Substitutions in a minibinder against the Miro domain of mitochondrial Rho GTPase 1

A cysteine on an exposed strand marks this site on the Miro domain of Schizosaccharomyces pombe mitochondrial Rho GTPase 1. A 94-residue minibinder pairs its second strand with that strand and rests its third helix against a helical surface nearby. All structures here, and all verdicts on whether binding strengthens, weakens or holds, come from computation rather than measurement.

Target sequence: MKEVRVVICGDQGVGKSSLISALIQEDNVTSIPKVFPIISIPSNPDSNDDVSLVLVDTQSDSNEREYLAAEIKKANVICLVYSDNYSYERVSIFWLPYFRSLGVNVPIVLCENKSEDLDNYQGLHTIEHEMIPLINEFKEIEACILCSALEKINVNELFYMCRACVIY

Starting binder, the initial lead: MSELEKLLEEAIEAMKELSEVVKKKGGRIQIYPPPKDEEELSEFMKGHIRIYWVFRRKNAEEALKILKKIIEKLEGKDLEEQIEILKEIIEELK

1. What does Gln30→Glu do in the binder's first strand, where the glutamine lies against the target's Asn154? Predicted affinity is about the same, and the starting binder remains the current lead. Glu30 still meets Asn154 but sits near the target's negatively charged Glu157. A new salt bridge from binder Arg28 to Glu157 may offset that repulsion.

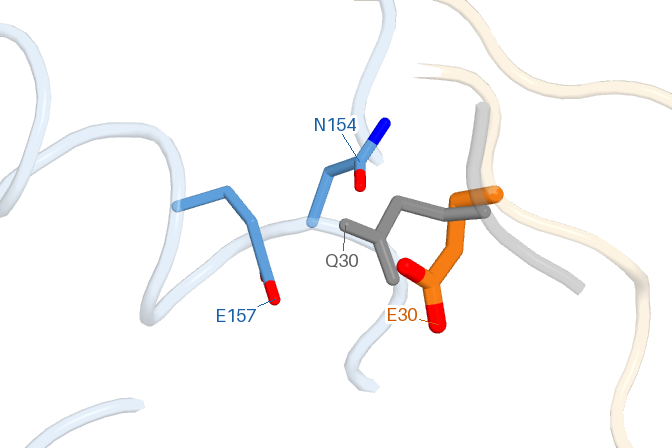
Gln30→Glu beside target Asn154 and Glu157, with the old side chain gray, the new one orange and target residues blue. Here and below, any dashes link polar atoms that lie close in one sampled model; only those that persist from model to model count as bonds in the text.

2. What follows from Trp53→Phe/Val54→Gly/Glu75→Ser, where the two strand residues touch target Ile127 and Ile145 respectively, and the loop glutamate hydrogen-bonds to target Tyr121? This design is predicted to boost binding and becomes the current lead. Phe53 keeps the Ile127 contact and the backbone bond to target Leu146, Ser75 keeps the Tyr121 bond, and Gly54 only grazes the surface. Binder Arg28 and Gln30 gain contacts with target Met161 and Ile153. Smaller side chains may let the strands settle closer, though no single substitution can be credited.

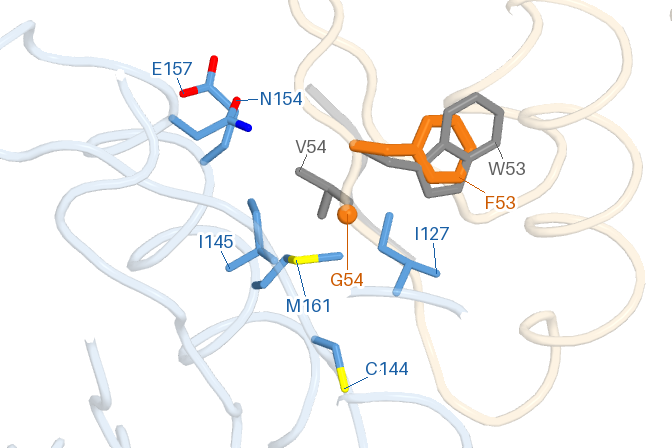
Trp53→Phe and Val54→Gly with target Ile127, Cys144, Ile145 and Met161.

3. How does Gln30→His/Ile71→Met fare, given that Gln30 bonds to the backbone of target Asn154 and Ile71, in the third helix, meets target Asn120, Tyr121 and Leu124? Predicted affinity falls, so the current lead stands. His30 stays against target Ile153 without the hydrogen bond, and Met71 loses Leu124. Either loss could be responsible.

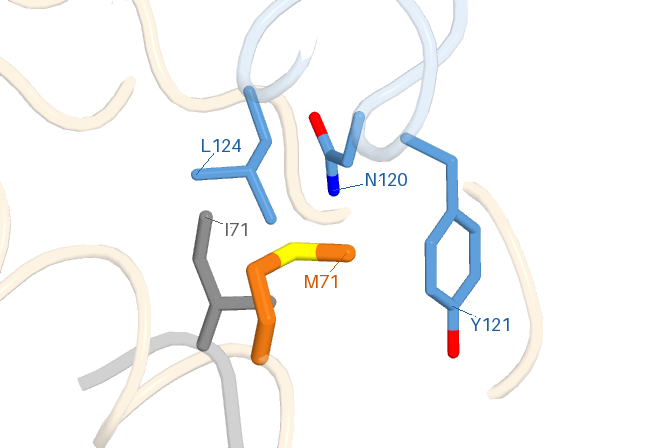
Ile71→Met with target Asn120, Tyr121 and Leu124.

4. Binder Gly54 makes little contact, Phe55 nestles among target Ile127, Ile132, Ile135 and Cys144, and Ile71 lies by target Tyr121, so what does Gly54→Leu/Phe55→Ile/Ile71→Phe do? It is predicted to diminish binding greatly and is dropped. Leu54 reaches target Ile145 and Met161, and Phe71 keeps the isoleucine's partners, but Ile55 loses Ile135 and binder Gln30 loses its hydrogen bond. Poorer filling at 55 and crowding at 54 are both plausible causes.

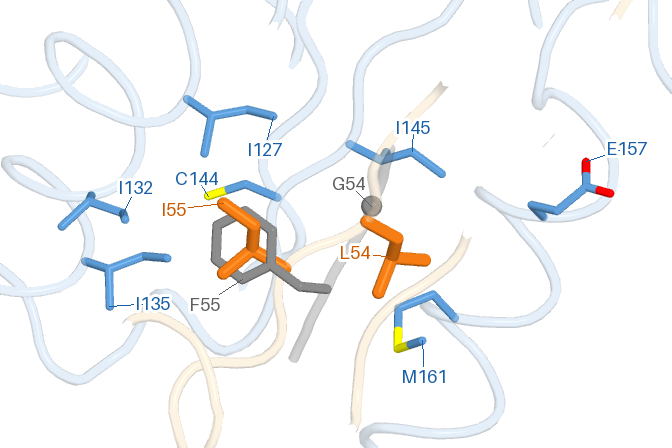
Phe55→Ile and Gly54→Leu with target Ile127, Ile132, Ile135, Ile145 and Met161.

5. What about Tyr32→Arg/Glu72→Ser, where the loop tyrosine hydrogen-bonds to target Glu151 and touches Ile153, while the helical glutamate has no lasting target contact? Predicted affinity rises, and both substitutions are carried forward. Arg32 forms a salt bridge with Glu151, whereas Ser72 stays out of contact. Charge pairing is the likelier explanation, although neither substitution is tested alone.

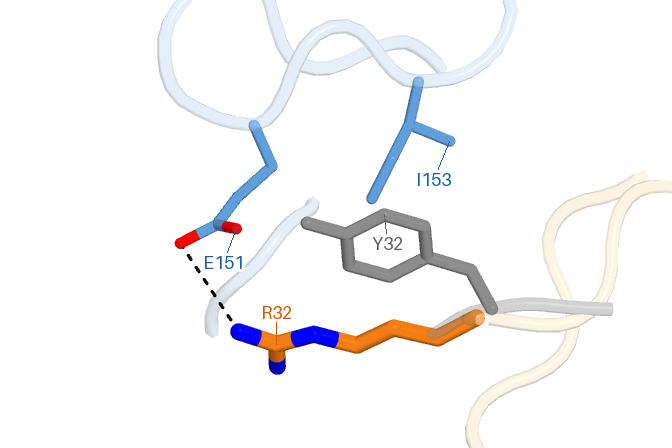
Tyr32→Arg with target Glu151 and Ile153.

6. Does Ser75→Phe matter, at a loop position that now only brushes target Tyr121? Predicted binding holds roughly level, and the serine stays. Phe75 leans on Tyr121, but binder Ile71 loses target Leu124, so gain and loss may cancel.

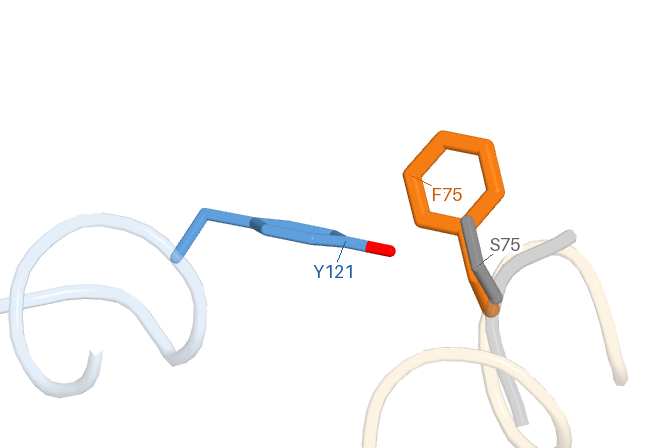
Ser75→Phe with target Tyr121.

7. Binder Arg57 bonds to the backbone of target Ile135, Phe138, Lys139 and Ile141 and forms a salt bridge with Glu142. What happens with Gly54→Met/Arg57→Glu/Ile71→Phe, which also alters the positions beside target Ile145 and Tyr121? Predicted affinity falls sharply, and the design is set aside. The binder cannot be placed reliably, so its new contacts are unknown. Glutamate probably suits this spot poorly, since its side chain cannot donate those hydrogen bonds and would repel Glu142, but the other substitutions may contribute.

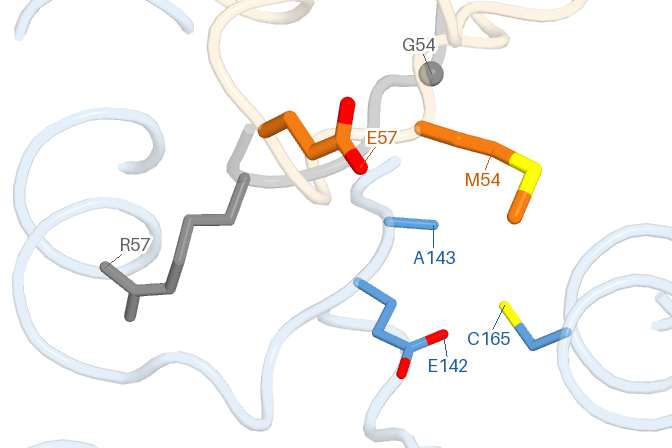
Arg57→Glu and Gly54→Met, with the old binder laid onto the new pose, near target Glu142, Ala143 and Cys165.

8. How does Arg57→Lys alone affect the arginine's hold on that same stretch of target backbone? Expected binding is essentially unchanged, and the current lead keeps arginine. Lys57 still bonds to target Lys139 and Ile141 and touches Ile135 and Glu142. A long, positive hydrogen-bond donor appears sufficient, even with part of the network gone.

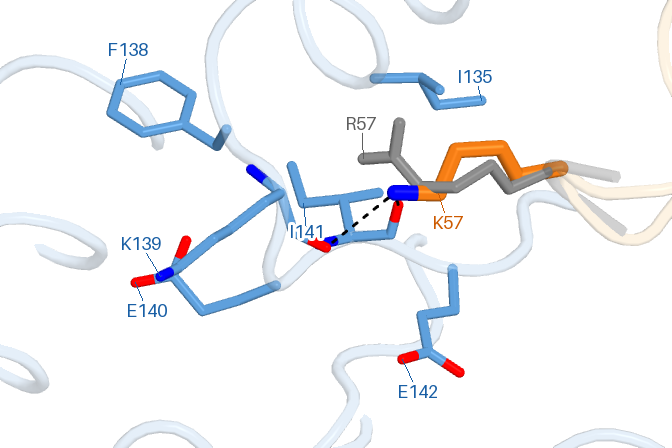
Arg57→Lys with target Ile135 and Phe138 through Glu142.

9. What comes of Leu67→Phe in the third helix, where the leucine rests on target Leu124? The substitution is predicted to boost binding and joins the current lead. Phe67 meets target Ile127 instead, which binder Phe53 and Phe55 also touch. Phe55 gains target Met161's counterpart across the strand, Met131, and binder Lys23 forms a salt bridge with target Glu157. The larger ring probably completes a hydrophobic cluster around Ile127.

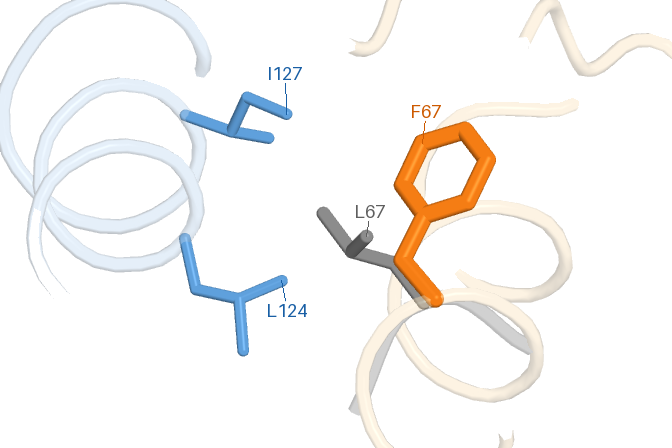
Leu67→Phe with target Leu124 and Ile127.

10. With binder Gly54 skimming target Cys144 and Ile145, and helical Ala60 touching target Ile132, how does Gly54→Trp/Ala60→Tyr compare? Predicted affinity falls steeply, and neither substitution is kept. Trp54 contacts target Ile145, Tyr160 and Met161, and Tyr60 stays on Ile132, but binder Lys23 and Arg28 lose their salt bridges to target Glu157. Bulk at either position may push the binder out of place.

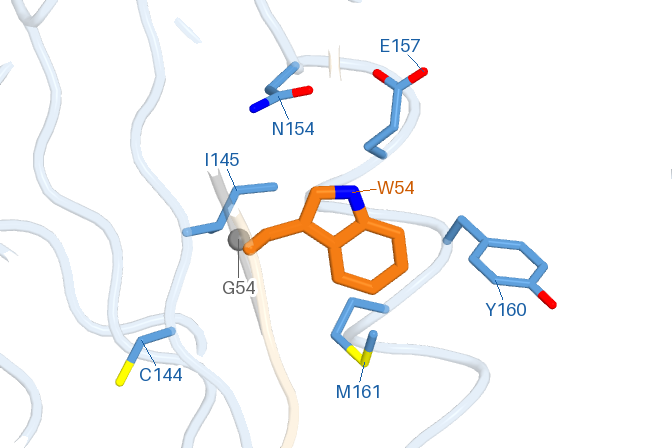
Gly54→Trp with target Ile145, Glu157, Tyr160 and Met161.

11. What is the effect of Arg28→Tyr/Gly54→Met/Phe55→Met, where the first-strand arginine pairs with target Glu157, the glycine sits by Ile145, and the phenylalanine fills the target's isoleucine-rich patch? The design is predicted to diminish binding, leaving the current lead in place. Tyr28 hardly reaches target Met161, Met54 touches Ile145 and Glu157, and Met55 loses target Met131 and Ile135. The salt bridges to Glu157 vanish again, which may explain part of the decline.

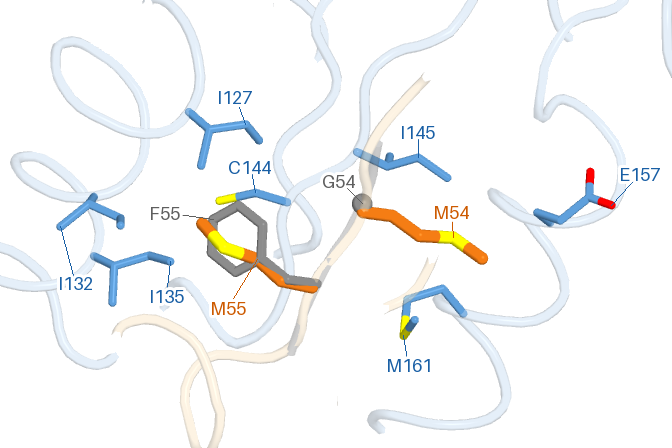
Phe55→Met and Gly54→Met with target Ile127, Ile135, Ile145 and Glu157.

12. And Phe55→Met by itself, replacing the ring that touches target Ile127, Met131, Ile132, Ile135 and Cys144? Predicted affinity scarcely moves, and phenylalanine is retained. Met55 keeps Ile127, Ile132 and the backbone bond to Cys144, so a flexible hydrophobic chain seems adequate. That points to the substitutions at 28 or 54 as the trouble in design 11.

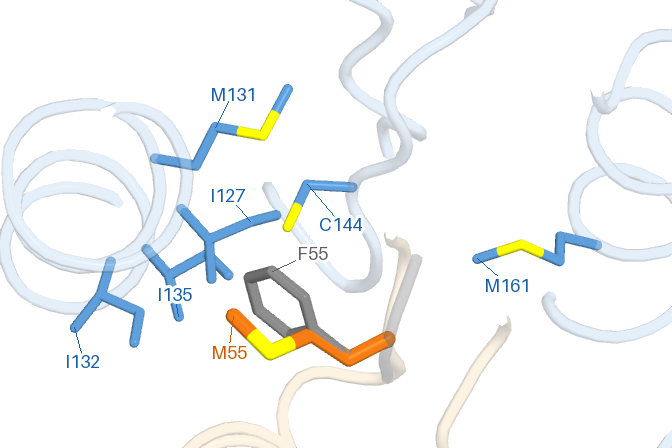
Phe55→Met with target Ile127, Met131, Ile132, Ile135 and Cys144.

13. Binder Tyr52 lies against target Ser115, Glu116 and Ile153, Arg57 grips the loop around target Lys139, and Ile71 adjoins target Tyr121, so what does Tyr52→Asn/Arg57→Pro/Ile71→Val bring? There is a large fall in predicted affinity, and the design is dropped. Asn52 shifts toward target Leu146 and Asn154, and Val71 keeps the same partners. Pro57, which has no hydrogen-bond donor, loses all the arginine's bonds. That is the likeliest cause, though it is not isolated.

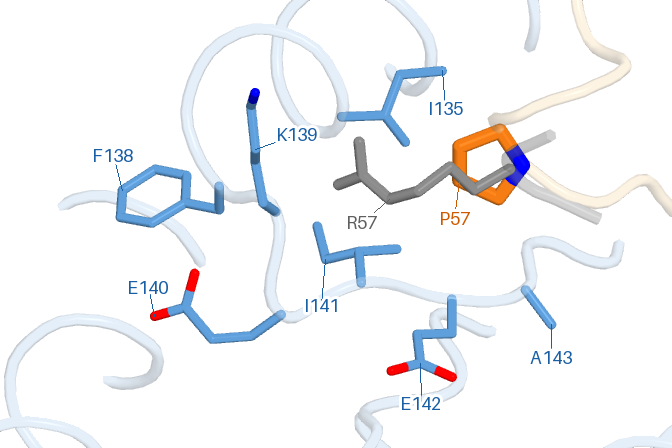
Arg57→Pro with target Ile135 and Phe138 through Ala143.

14. What does Phe53→Pro do to a strand residue that touches target Ile127 and pairs with the backbone of Leu146? It is predicted to diminish binding severely, so Phe53 stays. No dependable arrangement of the complex emerges. Proline lacks an amide hydrogen and fits strands badly, so it probably breaks the pairing as well as removing the ring.

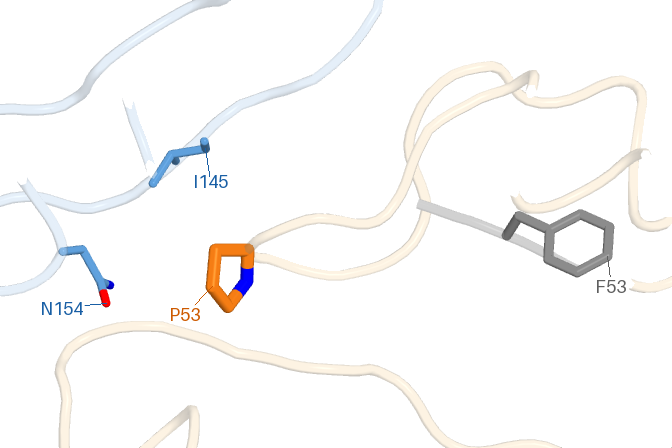
Phe53→Pro, with the old binder laid onto the new pose, near target Ile145 and Asn154.

15. How does Leu4→Lys/Tyr52→Asp fare, when the first-helix leucine has no stable target contact and the tyrosine covers target Ser115, Glu116 and Ile153? Predicted affinity falls, and the current lead is unchanged. Lys4 stays off the interface, while Asp52 hydrogen-bonds to Ser115 and keeps Ile153 but loses Glu116. Trading a broad ring for a negative charge near that glutamate is the probable cost, though Lys4 cannot be excluded.

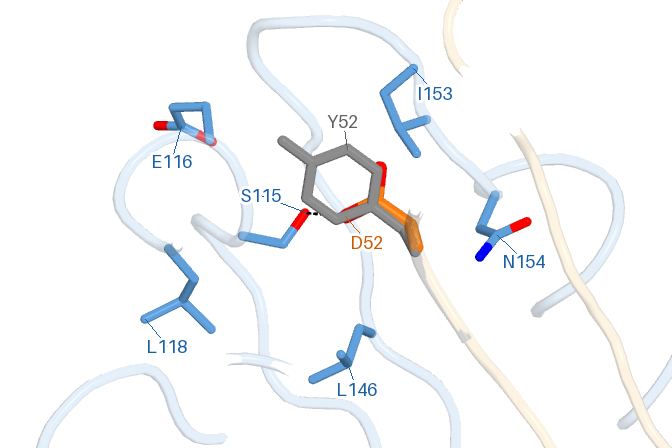
Tyr52→Asp with target Ser115, Glu116 and Ile153.

The best overall is design 9, which differs from the start by Tyr32→Arg/Trp53→Phe/Val54→Gly/Leu67→Phe/Glu72→Ser/Glu75→Ser. Its predicted binding is far better than the starting binder's, and its interface is modelled with confidence.

Its sequence: MSELEKLLEEAIEAMKELSEVVKKKGGRIQIRPPPKDEEELSEFMKGHIRIYFGFRRKNAEEALKIFKKIISKLSGKDLEEQIEILKEIIEELK

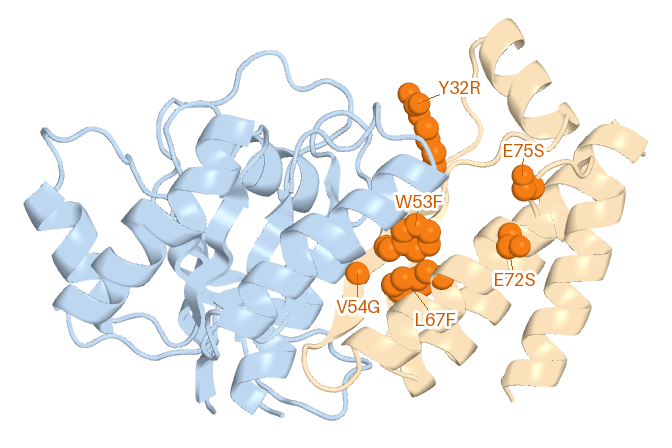
The whole final complex, with the target pale blue, the binder pale orange and side chains that differ from the start as orange spheres.

The predictions favor a binder strand whose positions 53 and 55 pair with the backbone of target Leu146 and Cys144. Around target Ile127 they favor hydrophobic side chains: phenylalanine at binder positions 53 and 67, and phenylalanine or methionine at 55. Positive residues suit the edges, with arginine or lysine at 57 for the target's loop backbone, Arg32 for target Glu151, and Lys23 and Arg28 for target Glu157.

The clearest thing to avoid is proline at binder position 53. On the weaker evidence of combined substitutions, the predictions also favor keeping tyrosine at 52, glycine at 54 and isoleucine at 71, and avoiding small polar residues at 52, bulk at 54, and glutamate or proline at 57.